Engineer: The target is reactive intermediate/imine deaminase, with this sequence: MNSDDRVPISSDNAPAAIGPYSQGVAVDGWVYCSGQIPIIPADGSVAQGIKDQTRQVLENLGQVLSAADCDFSNVIKTTVYLSDMATFSQMNEVYAQYFEVPYPARACVEAAALPKGVQVEIDAIARKRDST

The starting minibinder is: SNLYALLGMDTETRLSILKEMYWDVLHMQLQAGKMLRKLRRMPPSEETERMIEQVKERLEELKRDRKDLAELINAVKDDDEEVVKEVIRRMAGR

This is the structural model for those sequences.
Amino acid sequence: MNSDDRVPISSDNAPAAIGPYSQGVAVDGWVYCSGQIPIIPADGSVAQGIKDQTRQVLENLGQVLSAADCDFSNVIKTTVYLSDMATFSQMNEVYAQYFEVPYPARACVEAAALPKGVQVEIDAIARKRDST
Amino acid sequence: SNLYALLGMDTETRLSILKEMYWDVLHMQLQAGKMLRKLRRMPPSEETERMIEQVKERLEELKRDRKDLAELINAVKDDDEEVVKEVIRRMAGR
Repeated sequence: MNSDDRVPISSDNAPAAIGPYSQGVAVDGWVYCSGQIPIIPADGSVAQGIKDQTRQVLENLGQVLSAADCDFSNVIKTTVYLSDMATFSQMNEVYAQYFEVPYPARACVEAAALPKGVQVEIDAIARKRDST
Repeated sequence: SNLYALLGMDTETRLSILKEMYWDVLHMQLQAGKMLRKLRRMPPSEETERMIEQVKERLEELKRDRKDLAELINAVKDDDEEVVKEVIRRMAGR
């Protein structure tokens, strides 16, 4: 038996991992969520506009968190990638609807390109609630 | 909501409404999951167990709605009006 304690996290309610990555990985009470882009799981289309894209990204992230028995209150760190920093305020307006105090630590950066030409991608690190 | 109203709308409007409903269902699933986790941390009681069962039933309803909404979105994109009508009737009958 290998001593690798990492557990892949998968949700049918979030875009499938179509490459050499997991939607998330749980290890020792930590949950590392892959960056989510605004793919609508129902039909594989990309949400349009920065606000709808941010909403879809966070809904996708929420589904991965839920598959790990977590929610947004377990998130301790996010990284937000924007294709254009000028959209920060619009992204932030939607982002604020998913978190409550104490807020996760956050980095926000502008990327030269994001997959499928999307405007926003967000990843997260969460901590499971329990005694282990 | 009155799903039959969709039958009188163009494709772009149908998709906009259906995708909003789909987002609402996914969001409600997240809220129900949060409630279930909270209830499981509470001291056991008959009332707590009854509430857990109610949330589980709600989650199953939301799962069916999500699947139906996804089917409906795809049928609208495919211009398959017979499937659109069938799915609407099935959803409205619940």

Analyst: Every structure and every effect on binding discussed here is a computed prediction, not a measurement.

Engineer: The first trial is R37Q, in the binder's second helix. What happens?

Analyst: It is predicted to bind much more weakly, with no reliable pose. Arg37 lies against the target's Asp69 and Cys70, hydrogen-bonds to the Cys70 backbone and forms a salt bridge with Asp71. Glutamine is shorter and neutral, so it probably serves this acidic loop poorly.

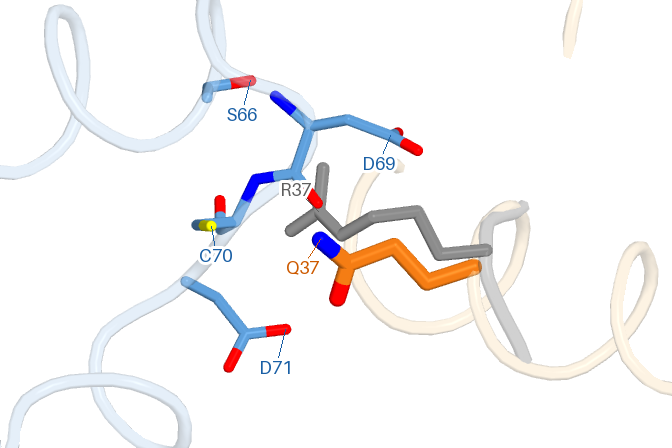
R37Q laid onto the earlier pose near Asp69, Cys70 and Asp71, with the old side chain gray, the new one orange and target residues blue. Throughout, dashed lines are the polar contacts of just the one model drawn; the discussion ignores those that don't recur across predictions.

Engineer: What about L26Y, in the same helix?

Analyst: The change is predicted to diminish binding sharply, leaving the placement uncertain. Leu26 rests on the target's Asn13, and its backbone hydrogen-bonds to Gln63. A tyrosine ring may be too bulky there.

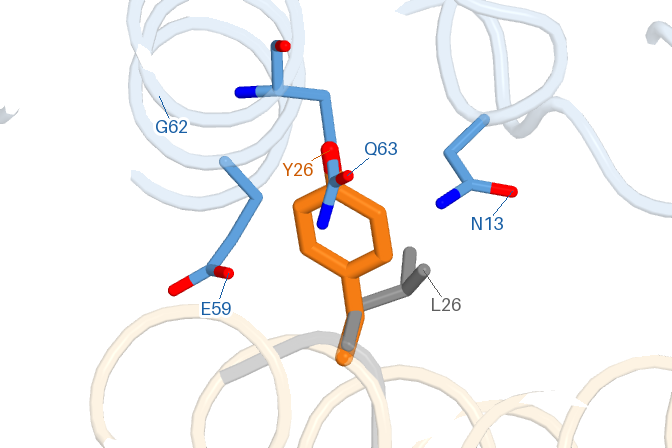
L26Y laid onto the earlier pose, with the target's Asn13, Glu59 and Gln63.

Engineer: And R66Y, in the third helix?

Analyst: That variant is predicted to bind more weakly. Tyr66 still touches the target's Asn13 but lacks the arginine's hydrogen bond to it. The binder's Gln29 picks up a bond to Asn13, while its Asn74 loses one to the target's Ala42 backbone. The exchange appears unfavorable.

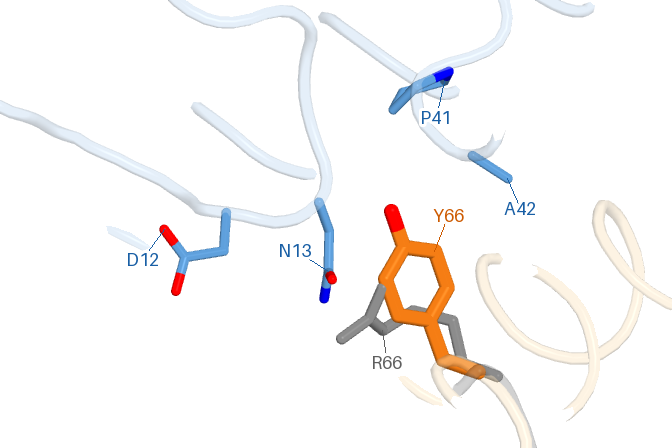
R66Y with the target's Asp12, Asn13, Pro41 and Ala42.

Engineer: What does Y22F do in the second helix?

Analyst: Predicted binding is essentially unchanged. Tyr22 sits on the target's Ile40 and Ala42 and hydrogen-bonds to the Ala42 backbone. Phenylalanine gives up that bond and lies on Pro41 and Ala42, suggesting that the ring matters more than the hydroxyl. Tyrosine stays.

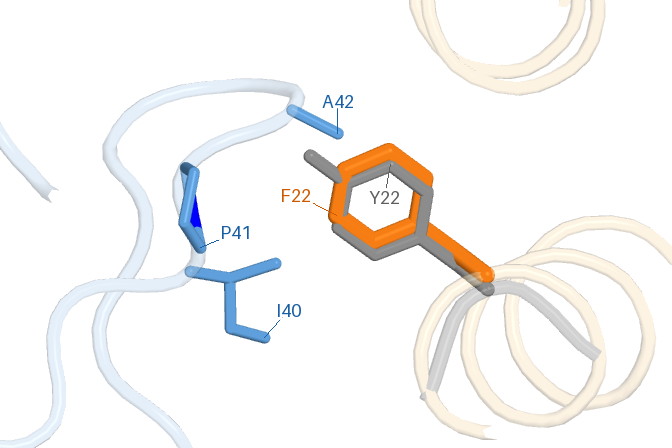
Y22F beside the target's Ile40, Pro41 and Ala42.

Engineer: And Y22W at that position?

Analyst: It is predicted to bind far more weakly, and no dependable pose emerges. The target's Ile40 to Ala42 loop accommodates a single ring, but the larger indole probably does not fit.

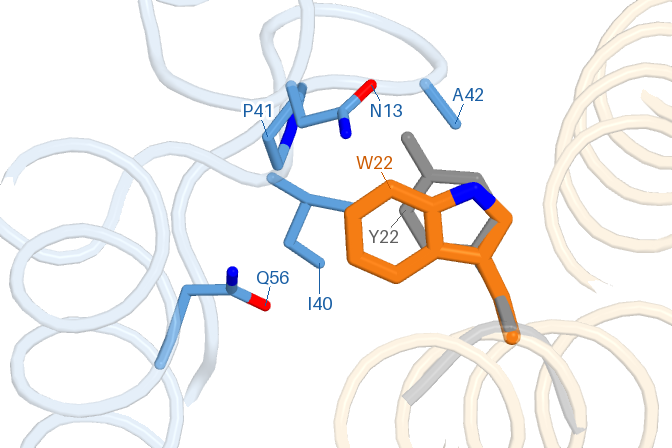
Y22W laid onto the earlier pose, near the target's Ile40, Pro41 and Ala42.

Engineer: How does R37K+K77N fare?

Analyst: The pair is predicted to diminish binding greatly, with the complex left uncertain. Lysine keeps the charge of Arg37 but lacks its broad, hydrogen-bonding guanidinium group. In the third helix, asparagine removes the charge that pairs Lys77 with the target's Asp43. Either change could be responsible.

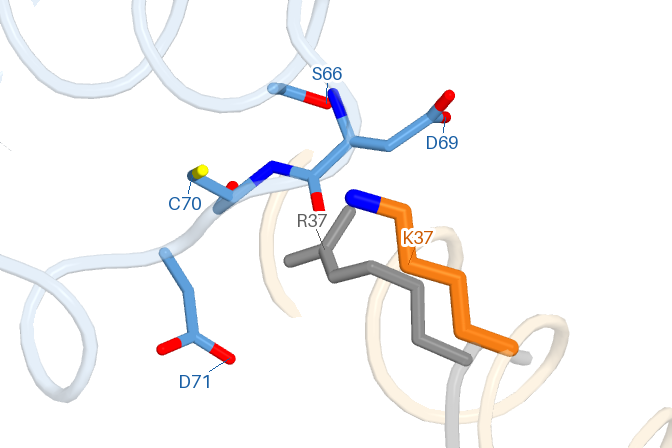
R37K with the target's Ser66, Asp69, Cys70 and Asp71.

Engineer: What comes of L26S?

Analyst: This one is predicted to bind more tightly and becomes the best design so far. Serine drops leucine's contacts with the target's Asn13 and Gln63 backbone-bonding arrangement, only grazing Glu59 and Gln63. The binder's Arg66 gains a hydrogen bond to the Asn13 backbone. A small polar residue may let the helices settle more comfortably against this polar patch.

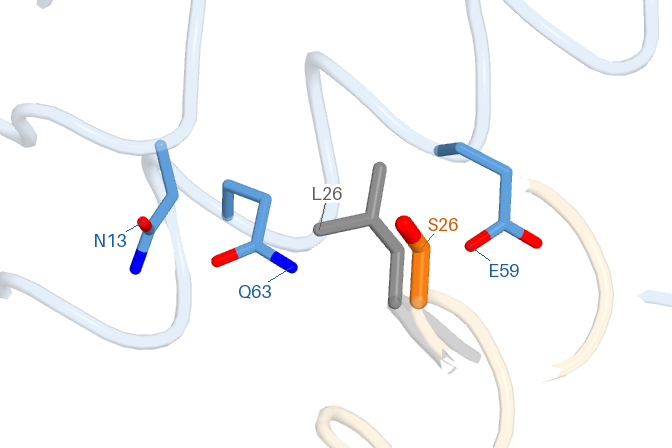
L26S with the target's Asn13, Glu59 and Gln63.

Engineer: With serine carried forward, what does S26D do?

Analyst: It is predicted to bind much more weakly, without a trustworthy pose. Aspartate would bring a negative charge close to the target's Glu59, so repulsion is a likely cause.

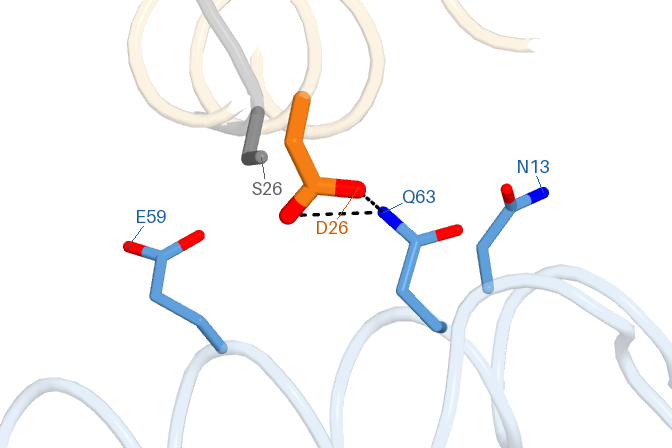
S26D near the target's Asn13, Glu59 and Gln63.

Engineer: And Y22F+N74S, one change in each contacting helix?

Analyst: Together they are predicted to diminish binding steeply. Both hydrogen bonds to the target's Ala42 backbone disappear: Phe22 merely rests on Ala42, and Ser74 makes no lasting contact. The binder's His27 also stops packing against the target's Glu59. Y22F alone was neutral in the starting design, which points to N74S or to losing both bonds at once.

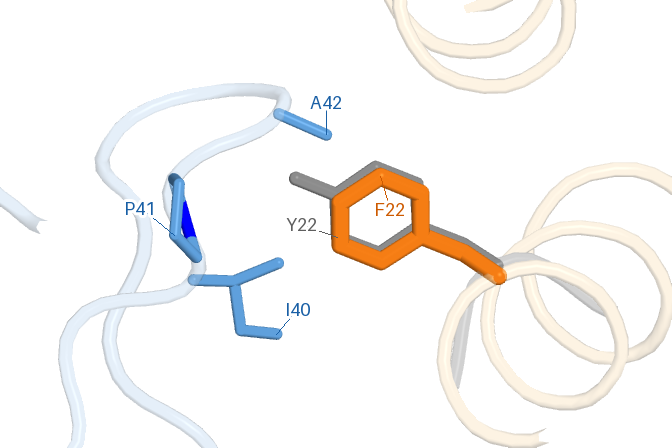
Y22F with the target's Ile40, Pro41 and Ala42.

Engineer: What about K19Y+R66F, again in the second and third helices?

Analyst: The combination is predicted to boost binding, making it the best design so far. Lys19 touched the target's Ile40, formed a salt bridge with Asp43 and hydrogen-bonded to Ser45. Tyr19 lies against Ile40 and Asp43 and hydrogen-bonds to Asp43. Phe66 covers the target's Asn13 without arginine's hydrogen bonds, and the binder's Ser26 gains one to the target's Glu59. Broader packing may outweigh the lost polar contacts, but this trial cannot divide the credit.

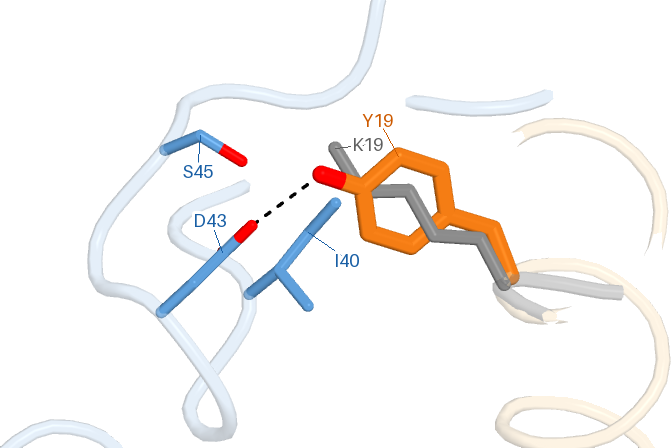
K19Y beside the target's Ile40, Asp43 and Ser45.

Engineer: On that design, what is the effect of K77P?

Analyst: It is predicted to bind more weakly. Lys77 loses its packing and salt bridge with the target's Asp43, and proline offers no steady replacement. Proline may also distort the helix. Gains elsewhere, including a hydrogen bond from the binder's Tyr19 to the target's Ser45, do not compensate.

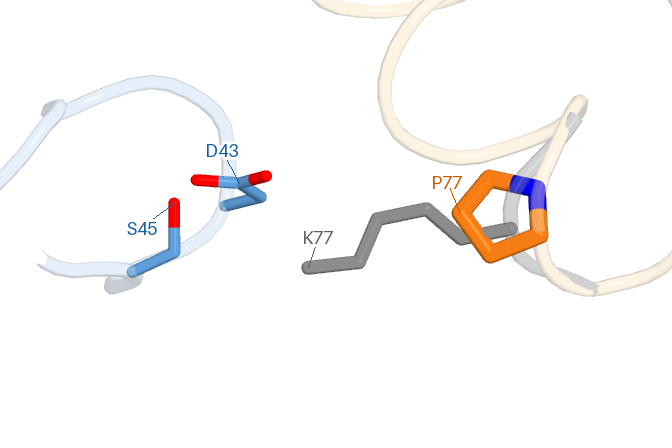
K77P with the target's Asp43 and Ser45.

Engineer: How about W23R, in the second helix?

Analyst: The change is predicted to boost binding, and this is now the best design so far. Trp23 lay on the target's Asp52 and Arg55 and hydrogen-bonded to Gln56. Arginine keeps those contacts, adds packing on Gln56 and forms a salt bridge with Asp52. That seems to outweigh sitting near the positive Arg55, which also loses its salt bridge to the binder's Glu20. The binder's Tyr19 and Gln29 gain hydrogen bonds to the target's Ser45 and Gln63, respectively.

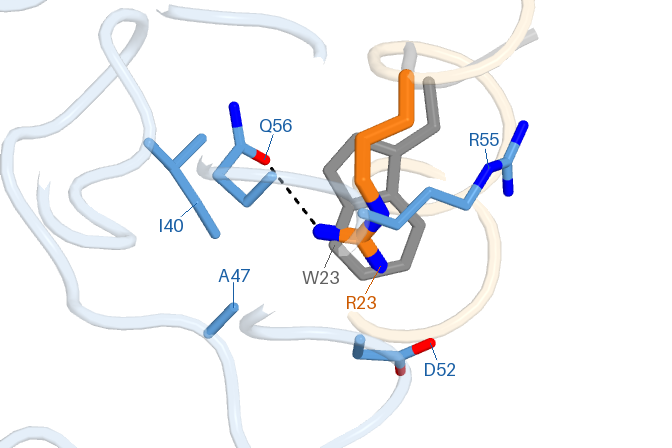
W23R with the target's Asp52, Arg55 and Gln56.

Engineer: Keeping Arg23, what follows from Y22V+S26N?

Analyst: That variant is predicted to bind far more weakly. Tyr22 spans the target's Ile40, Pro41 and Ala42, whereas valine reaches only Ala42 and cannot bond to its backbone. Ser26 by now hydrogen-bonds to the target's Glu59 and Gln63, while asparagine makes just a bond from its own backbone to Gln63. The binder's Phe66 also shifts from the target's Asn13 to Ala42. Both changes could contribute.

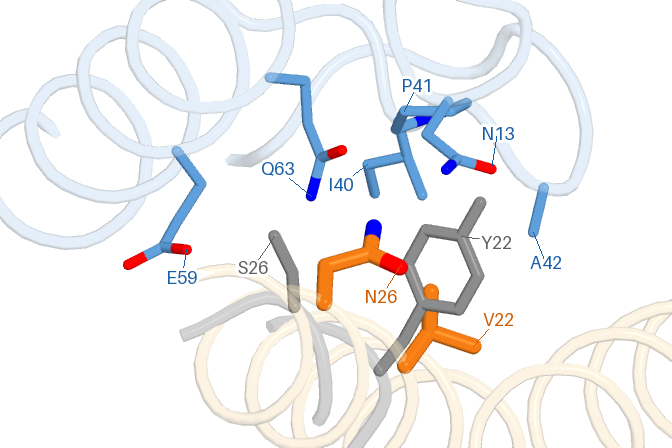
Y22V+S26N with the target's Ile40, Pro41, Ala42, Glu59 and Gln63.

Engineer: What if F66R restores the original residue?

Analyst: The reversal is predicted to diminish binding. Arginine regains its hydrogen bonds to the target's Asn13, but the binder's Ser26 loses its hold on Glu59 and Gln63 of the target. Phenylalanine may therefore help by letting Ser26 engage. Tyrosine fared poorly here earlier, perhaps because of its hydroxyl or because the binder still had Leu26.

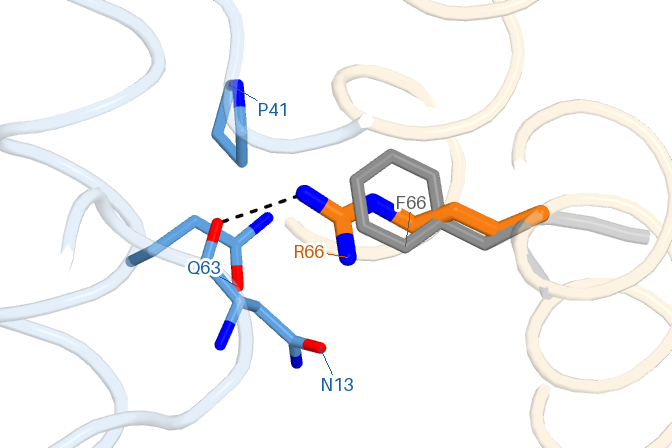
F66R near the target's Asn13, Pro41 and Gln63.

Engineer: And S26A?

Analyst: It is predicted to bind more weakly. Without the hydroxyl, the hydrogen bonds to the target's Glu59 and Gln63 vanish, and alanine hardly reaches either residue. Small size alone seems insufficient.

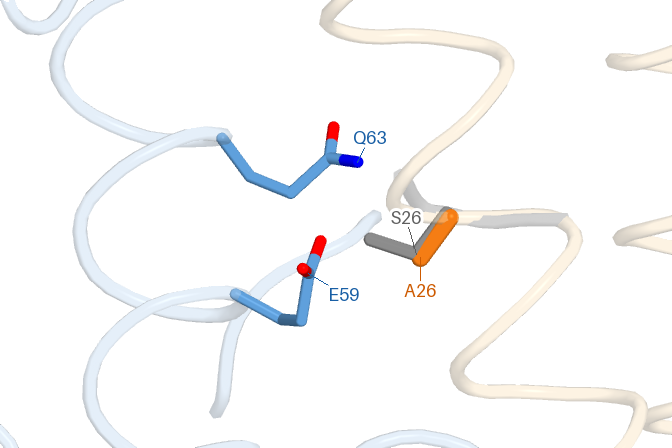
S26A with the target's Glu59 and Gln63.

Engineer: What does D24Y+L30H do, with both in the second helix?

Analyst: The pair is predicted to diminish binding. Position 24 has no stable target contact with either side chain. His30 retains leucine's packing on the target's Gly62 and Gln63, reaches Phe72 and hydrogen-bonds to Glu59. The binder's Lys34 and Arg37 also gain salt bridges to the target's Glu100 and Asp69. The contacts do not explain the loss, and neither change is isolated.

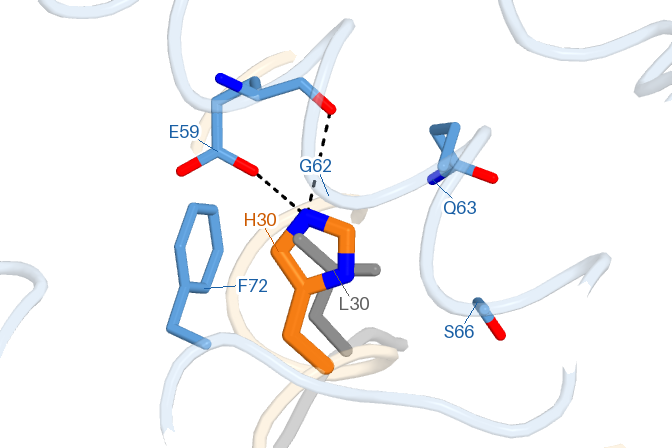
L30H with the target's Glu59, Gly62, Gln63 and Phe72.

Engineer: How does F66L compare?

Analyst: Predicted binding stays about level. Leucine packs against the target's Asn13 as phenylalanine does, and the binder's Gln29 gains a hydrogen bond there, while its Tyr22 loses the bond to the target's Ala42 backbone. A nonpolar side chain appears sufficient without being aromatic. Phe66 is retained.

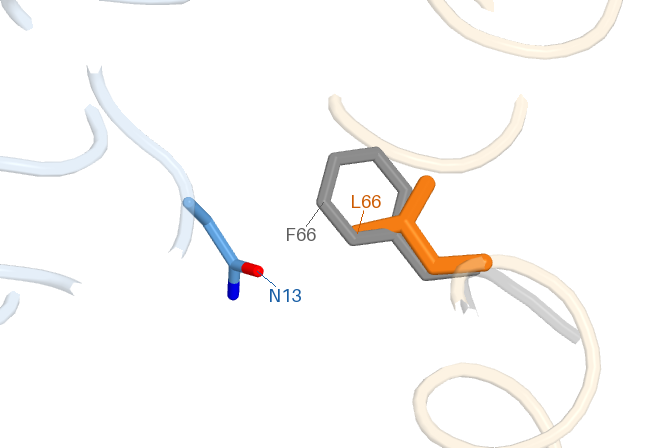
F66L beside the target's Asn13.

Engineer: And Y22Q+H27V, both in the second helix?

Analyst: This variant is predicted to bind much more weakly, and its pose is unreliable. Glutamine removes the ring lying on the target's Ile40 to Ala42 loop. His27 hydrogen-bonds to the target's Glu59 and packs on it and Tyr98, and valine's short nonpolar side chain is unlikely to replace that. Their separate costs are unknown.

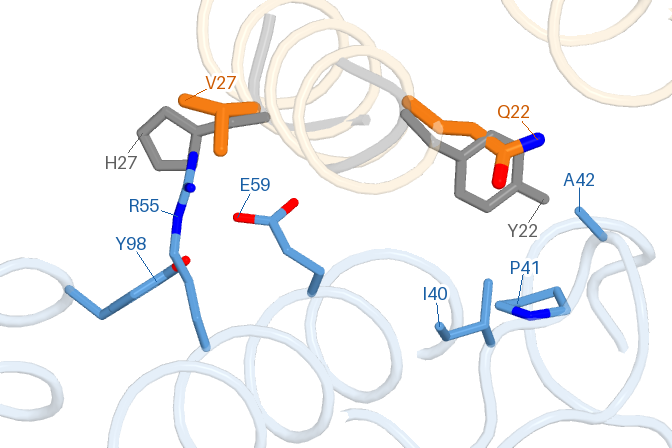
Y22Q+H27V laid onto the earlier pose, with the target's Ile40, Pro41, Ala42, Glu59 and Tyr98.

Engineer: What about Y19E+Q29E?

Analyst: They are predicted to diminish binding severely, with no convincing placement. Tyr19 packs on the target's Ile40 and Asp43 and hydrogen-bonds to Asp43 and Ser45, while the binder's Gln29 bonds to the target's Gln63. Glutamate at 19 would face Asp43, and both changes add negative charge against an acidic surface. Repulsion is plausible, though neither can be singled out.

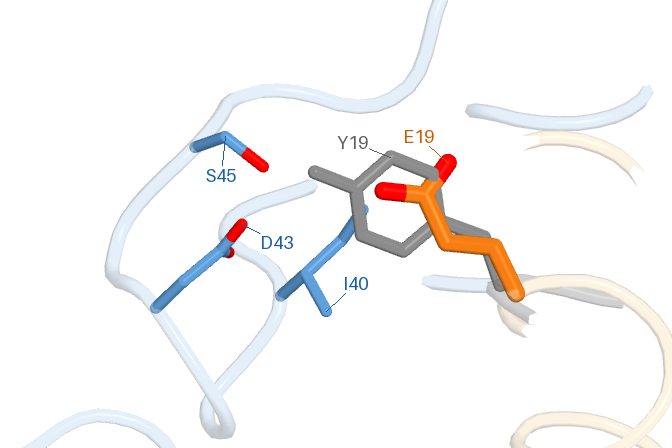
Y19E laid onto the earlier pose, near the target's Ile40, Asp43 and Ser45.

Engineer: Which design is best overall?

Analyst: The one carrying K19Y+W23R+L26S+R66F, which has a confidently modelled interface and is predicted to bind far more tightly than the start. Its sequence is: SNLYALLGMDTETRLSILYEMYRDVSHMQLQAGKMLRKLRRMPPSEETERMIEQVKERLEELKRDFKDLAELINAVKDDDEEVVKEVIRRMAGR

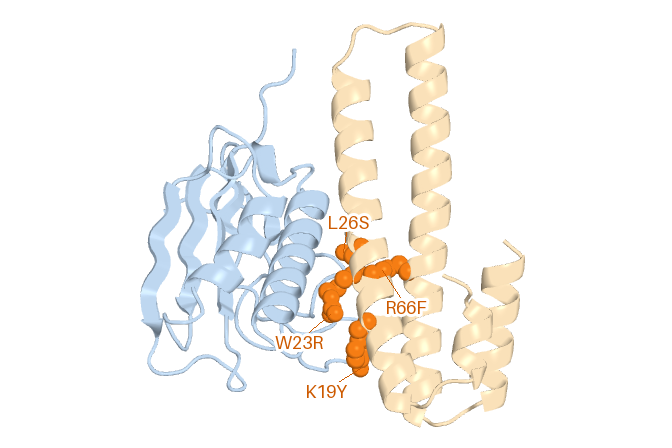
The final complex, with the target pale blue, the binder pale orange and side chains that differ from the start as orange spheres.

Engineer: So what does this target want from a binder?

Analyst: The predictions favor a firm hold on the target's Ile40 to Ser45 loop. The binder supplies it with tyrosine at 19, a single aromatic ring at 22, Asn74 bonding to the loop's backbone and Lys77 pairing with its Asp43, although positions 19 and 74 were changed only in pairs.

Along the target's helix, they favor binder Arg23 opposite Asp52 and a small hydroxyl-bearing residue, Ser26, between Glu59 and Gln63, with the binder's His27, Gln29 and Leu30 retained alongside. The target's Asp69 to Asp71 loop suits arginine at binder position 37, and its Asn13 suits phenylalanine or leucine at 66.

They disfavor tryptophan at binder position 22, bulk at 26, proline at 77, added negative charge facing the target's acidic residues, and losing both hydrogen bonds to its Ala42 backbone. Extra contacts alone do not ensure tighter predicted binding, so each change needs judging together with its effect on neighboring residues.